# Mutations in an antibody Fv against Lmo1110

The target, Lmo1110 protein: MSGLTAELYELGFNCGIELEIYIQDTGIYTSLIIEGFRKGVDEPYQYDFYKQTFYPHYPNKVTVYGEHLRPSQLIERVERYFINRKKYMSERRNNT

The starting Fv, numbered sequentially along VH and along VL: VH: QVQLQESGPELVKPGASVKISCKASGYNTYFFNTSWVKQSNGKSLEWIGIILPYKGLSNYNQKFKGKATLTVDQASSTAYMQLNSLTSEDSAVYYCVRNSLFTGQHIYWGQGTTLTVSS VL: DIVLTQSPSSIYASLGERVTLTCKASQDISYRLNWFQQKPGKSPKTLIYRSSNLADGVPSRFSGGGSGQDYSLTISSLEFEDIGIYYCLQSLQQPYTFGGGTRLEIK

All structures and outcomes described here are model-based predictions, and none has been tested in the laboratory.

## VL Y to N at position 31, L to Y at position 92 and Q to T at position 94

These mutations were expected to leave binding about as it was, and the parent sequence was kept. In CDR-L3, T94 added hydrogen bonds to target N60, while Y92, like the leucine before it, only grazed that residue. In CDR-L1, N31 lost the tyrosine's contact with target H68. The gains and losses may have cancelled.

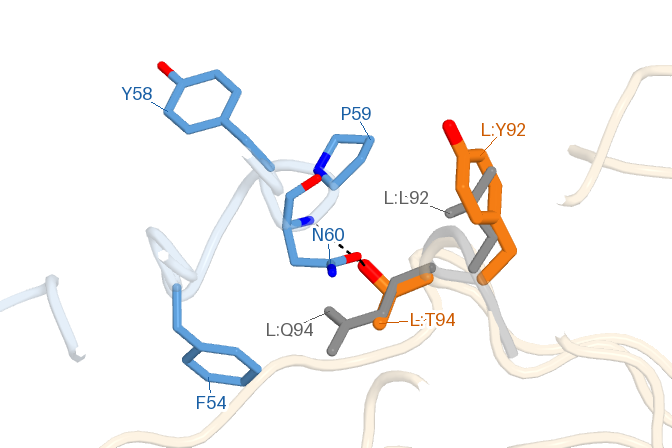
VL Q to T at position 94 and L to Y at position 92 near target Y58, P59 and N60, with old side chains gray, new ones orange and target residues blue. Throughout, dashed lines are the polar contacts of just the one model drawn; only those that persist from model to model count as bonds in the text.

## VL Q to T at position 94

For this mutation alone, predicted binding was higher, and the candidate became the parent sequence. T94 kept the backbone hydrogen bond to target N60 but gave up the glutamine's packing there. A short, branched side chain may suit this target loop, although the contacts did not explain the gain. The other mutations in the previous candidate had apparently offset it.

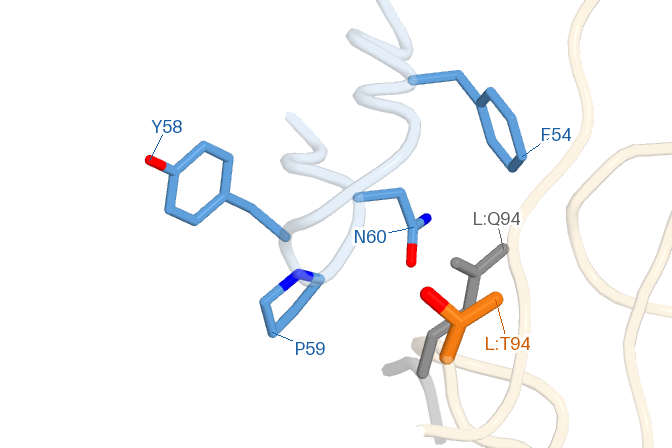
VL Q to T at position 94, with target F54, Y58, P59 and N60.

## VH F to Y at position 32

The prediction for VH Y32 was essentially unchanged binding, so the phenylalanine stayed. Either ring in CDR-H1 rested against target I17. The added hydroxyl found no partner on the target, which suggested that the ring was what mattered.

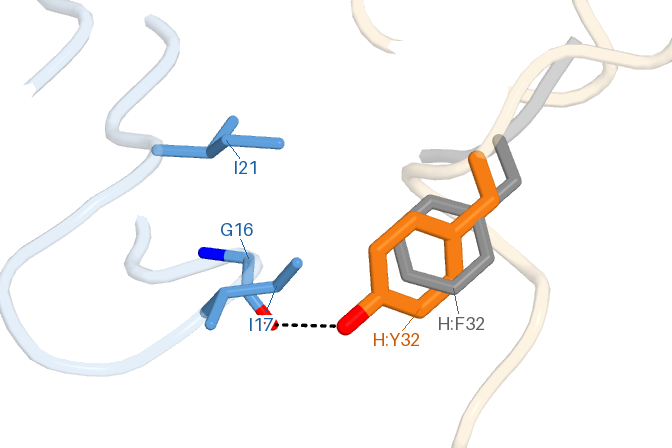
VH F to Y at position 32, with target G16, I17 and I21.

## VL R to F at position 32 and Q to T at position 93

With VL F32 and T93 in place, predicted binding was far weaker than for the parent sequence, and both were discarded. The complex could no longer be modelled reliably. VL R32 had formed salt bridges with target D48 and E67, which phenylalanine cannot do, whereas VL Q93 had only brushed target P59 and N60. The lost charge was therefore the likelier cause.

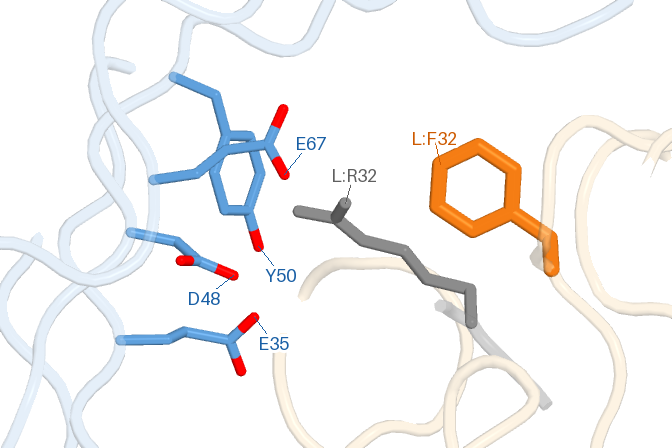
VL R to F at position 32, with target E35, D48, Y50 and E67.

## VL R to V at position 50 and N to V at position 53

For this CDR-L2 variant, computed affinity declined sharply, and it was dropped. VL R50 had lain against target F37, paired with D48 and hydrogen-bonded to H68, but V50 made no lasting contact. VL V53 still met target F37, yet lost the asparagine's contact with R38 and its hydrogen bond to the K39 backbone. Valine could supply only the nonpolar part of what this surface offered.

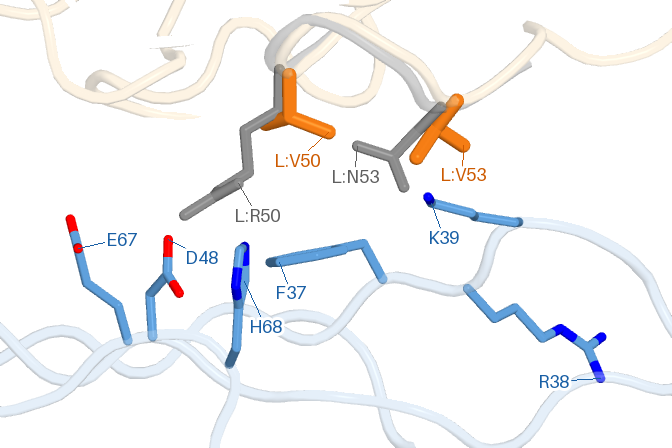
VL R to V at position 50 and N to V at position 53, with target F37, K39, D48 and H68.

## VH Y to G at position 54, K to N at position 55 and F to G at position 102

As a result of these mutations, predicted affinity was gained, and all were carried forward. In CDR-H2, G54 lost a marginal contact with target S31. N55 gave up the lysine's salt bridge to target D25 and retained only a hydrogen bond to the I28 backbone. In CDR-H3, G102 skimmed the surface where phenylalanine had pressed against target I33, Q52 and F54.

Elsewhere, VH F31 and F32 regained contact with target C15 and I21, respectively, and VH S100 hydrogen-bonded to target E35 again. Trimming side chains may have let the loops settle, but no single mutation could be credited.

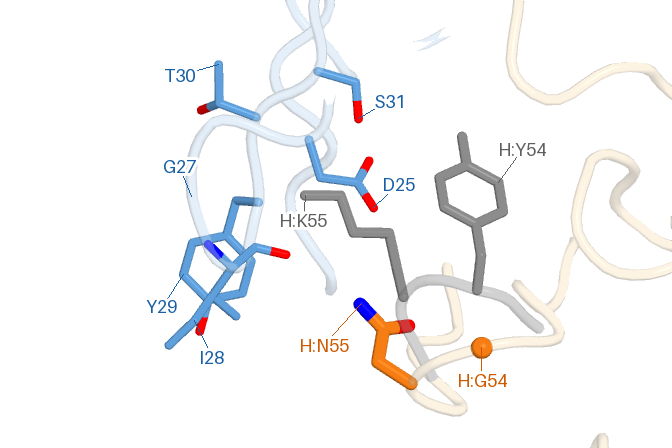
VH Y to G at position 54 and K to N at position 55, with target D25, I28 and S31.

## VH L to I at position 57 and G to P at position 104, VL N to R at position 53

This combination was expected to weaken binding greatly and was not retained. VH I57 kept target Y29 and added P56, while VL R53 gained a salt bridge to target D48. However, VH P104 lost the glycine's backbone hydrogen bond to target E35, and VL R50 lost its hold on target F37 and H68. Proline lacks an amide hydrogen and restricts the backbone, so it may have fitted CDR-H3 poorly.

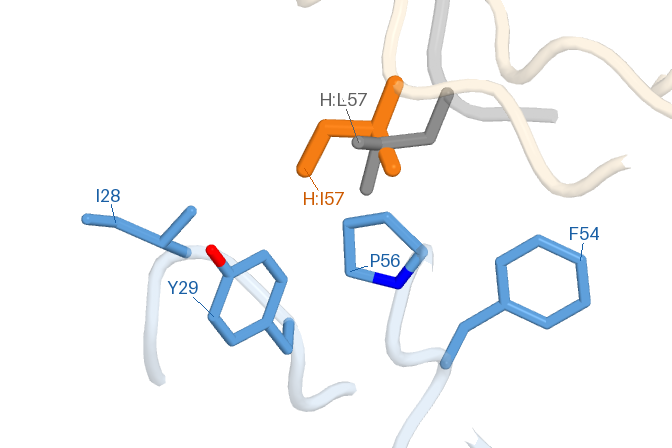
VH L to I at position 57, with target Y29, F54 and P56.

## VH F to K at position 31 and G to R at position 104, VL Y to F at position 31

For this candidate, predicted binding was much lower, and the parent sequence stood. No dependable binding geometry emerged. VH F31 had covered target N14, C15, G16 and I23, an uncharged strand surface that probably suits a flat ring better than lysine. Arginine at VH 104 may also have crowded the backbone contact with target E35. The VL mutation, beside target E67 and H68, removed only a hydroxyl.

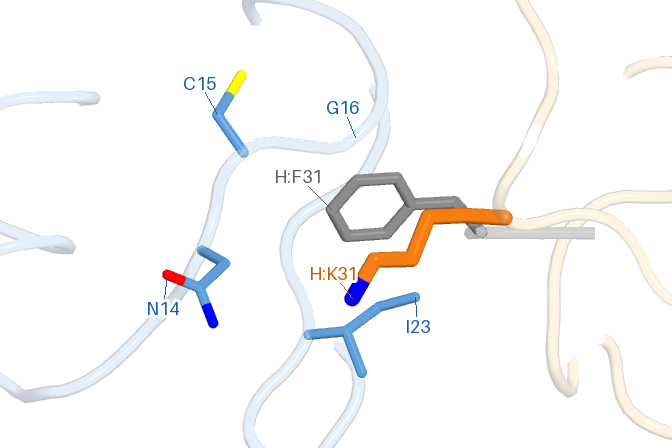
VH F to K at position 31, with target N14, C15, G16 and I23.

## VH L to T at position 57 and G to I at position 102, VL R to Y at position 32

The prediction here was a large loss of binding, and the mutations were set aside. VH I102 made new contacts with target Q52 and V62, but the smaller VH T57 lost target Y29. VL Y32 traded the arginine's salt bridge to target E67 for a faint contact with V64. Those losses plausibly outweighed the added packing.

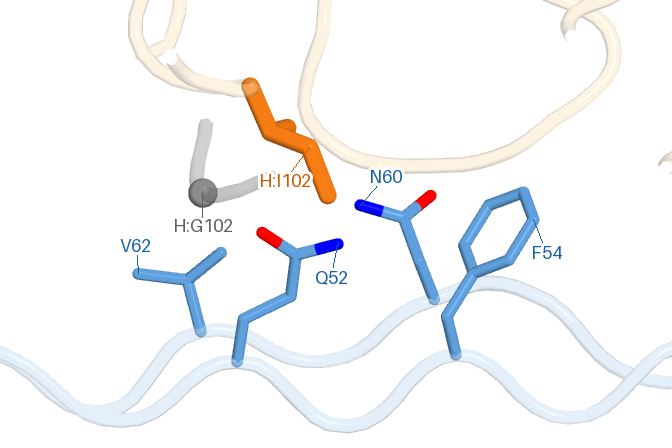
VH G to I at position 102, with target Q52, F54 and V62 and the old binder overlaid on the new pose.

## VH L to K at position 52 and G to R at position 102

With VH K52 and R102 in place, modelled binding was stronger, and this candidate became the parent sequence. K52 preserved the leucine's contact with target F54. R102 reached target Y50 and V62 and hydrogen-bonded through its backbone to E35, where glycine had made little contact.

Neither new charge formed a salt bridge with the target. Both residues seemed to act through their long stems, which can line a nonpolar surface while leaving the tip in water. Their separate contributions remained unknown.

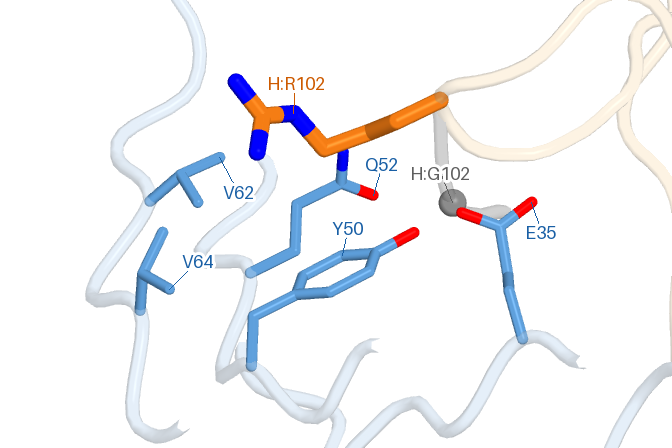
VH G to R at position 102, with target E35, Y50 and V62 and the old binder overlaid on the new pose.

## VL S to T at position 30 and R to E at position 32

For this CDR-L1 variant, predicted affinity declined, and it was not kept. T30 lost the serine's slight contact with target E67. E32 abolished the salt bridges to target D48 and E67, and its negative charge was probably repelled by them. A new salt bridge from VH K52 to target D25 did not compensate.

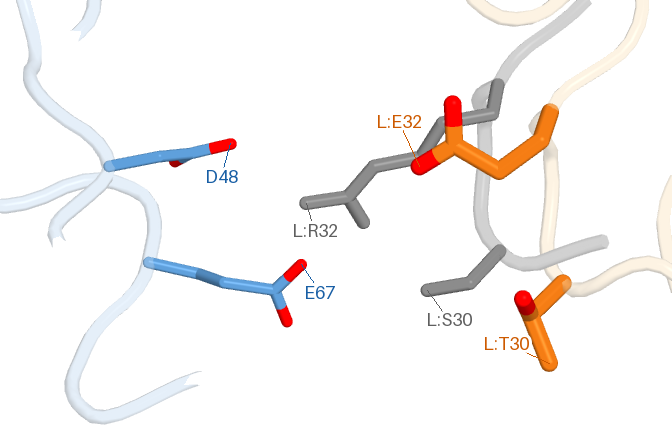
VL S to T at position 30 and R to E at position 32, with target D48 and E67.

## VH F to L at position 31, VL Y to R at position 31 and Y to E at position 49

As a result of these mutations, much of the predicted affinity was lost, and the candidate was discarded. Its placement on the target was uncertain. VH L31 remained hydrophobic but lacked the ring that had spanned target N14 to G16 and I23. VL Y49, a framework residue, had met target F37 and hydrogen-bonded to the R38 backbone, a role glutamate was unlikely to fill. VL Y31 had made little contact.

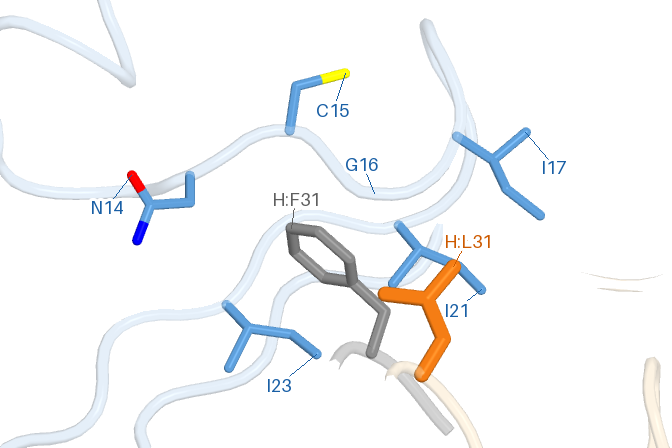
VH F to L at position 31, with target N14, C15, G16 and I23.

## VH F to S at position 31, VL Y to W at position 49

This pair was expected to weaken binding severely and was left behind. Again, no reliable complex was obtained. Serine was probably too small to cover the target patch around G16 and I23. Tryptophan preserved an aromatic face for target F37 but lacked the tyrosine hydroxyl.

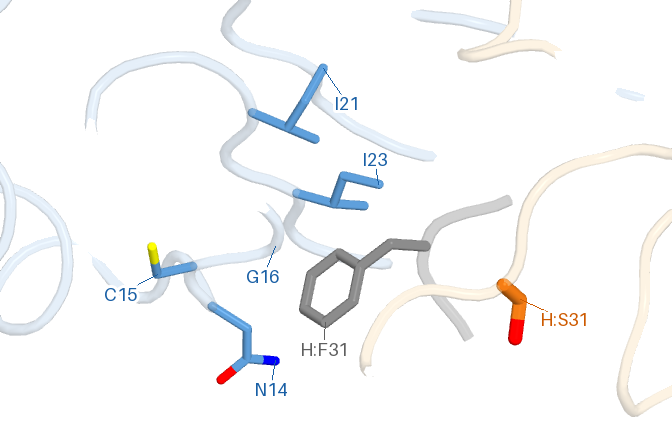
VH F to S at position 31, with target N14, C15, G16 and I23.

## VH F to L at position 32, VL R to K at position 50

For these mutations, computed binding was far lower, so the parent sequence remained. VH L32 lost target I17 and only grazed I21. VL K50 kept target F37 and the salt bridge to D48 but lost all contact with H68. Preserving hydrophobicity and charge was apparently insufficient without the flat ring, the broad guanidinium group, or both.

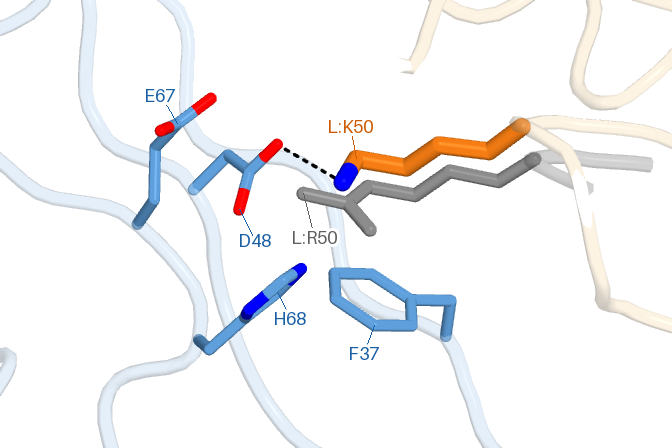
VL R to K at position 50, with target F37, D48, E67 and H68.

## VH K to R at position 52, VL Y to W at position 49

The prediction for this pair was weakened binding, and neither mutation was adopted. VH R52 kept target F54 and gained a salt bridge to D25 and a hydrogen bond to S31, although VH Y30 lost its packing against that aspartate. VL W49 kept target F37 but lost the hydrogen bond to the R38 backbone. Because this complex could still be modelled with W49, VH S31 was the likelier cause of the earlier pair's larger loss.

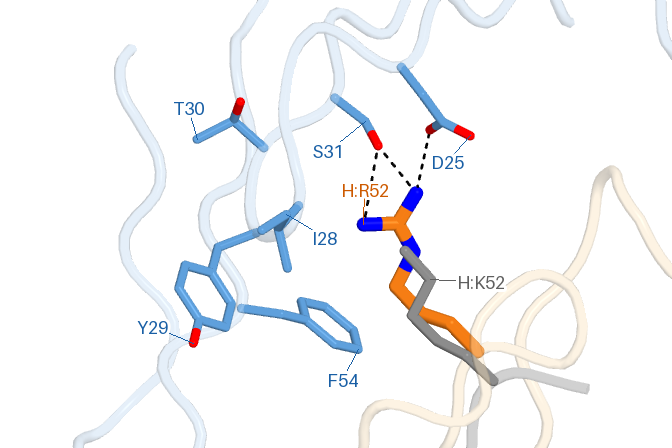
VH K to R at position 52, with target D25, S31 and F54.

## The final design and what the target favored

The best design carried VH K52, G54, N55 and R102 together with VL T94. Its predicted binding was far better than that of the starting Fv, with moderate confidence in the modelled interface.

Its sequence: VH: QVQLQESGPELVKPGASVKISCKASGYNTYFFNTSWVKQSNGKSLEWIGIIKPGNGLSNYNQKFKGKATLTVDQASSTAYMQLNSLTSEDSAVYYCVRNSLRTGQHIYWGQGTTLTVSS VL: DIVLTQSPSSIYASLGERVTLTCKASQDISYRLNWFQQKPGKSPKTLIYRSSNLADGVPSRFSGGGSGQDYSLTISSLEFEDIGIYYCLQSLQTPYTFGGGTRLEIK

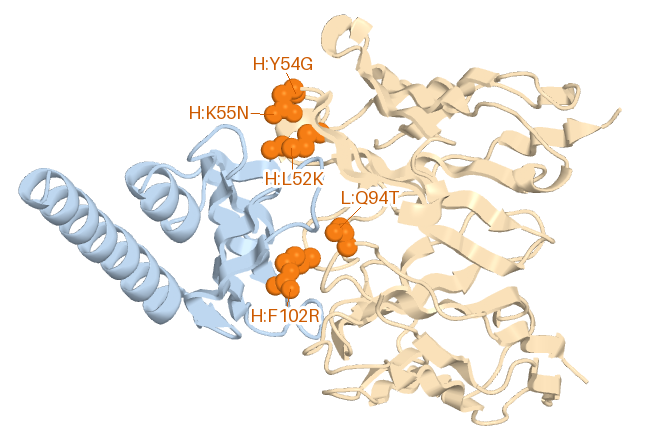
The final complex, with the target pale blue, the binder pale orange and side chains that differ from the start as orange spheres.

The predictions favored aromatic rings in CDR-H1: F31 over target N14 to G16 and I23, and F or Y at VH 32 against target I17. They favored arginine at VL 32 and 50, facing target D48, E67 and H68, with VL Y49 and N53 lying against target F37 and hydrogen-bonding to the adjoining backbone. Long side chains at VH 52 and 102, together, suited target F54, Y50 and V62. VH T103, Q105 and H106, never varied, supplied hydrogen bonds to target E35 and E20. Threonine at VL 94, beside target N60, was the only gain isolated to one mutation.

The predictions argued against removing the CDR-H1 rings, replacing either VL arginine or VL Y49, and substituting VH G104, although each was tried only alongside other mutations. A new salt bridge did not make up for disturbing these positions.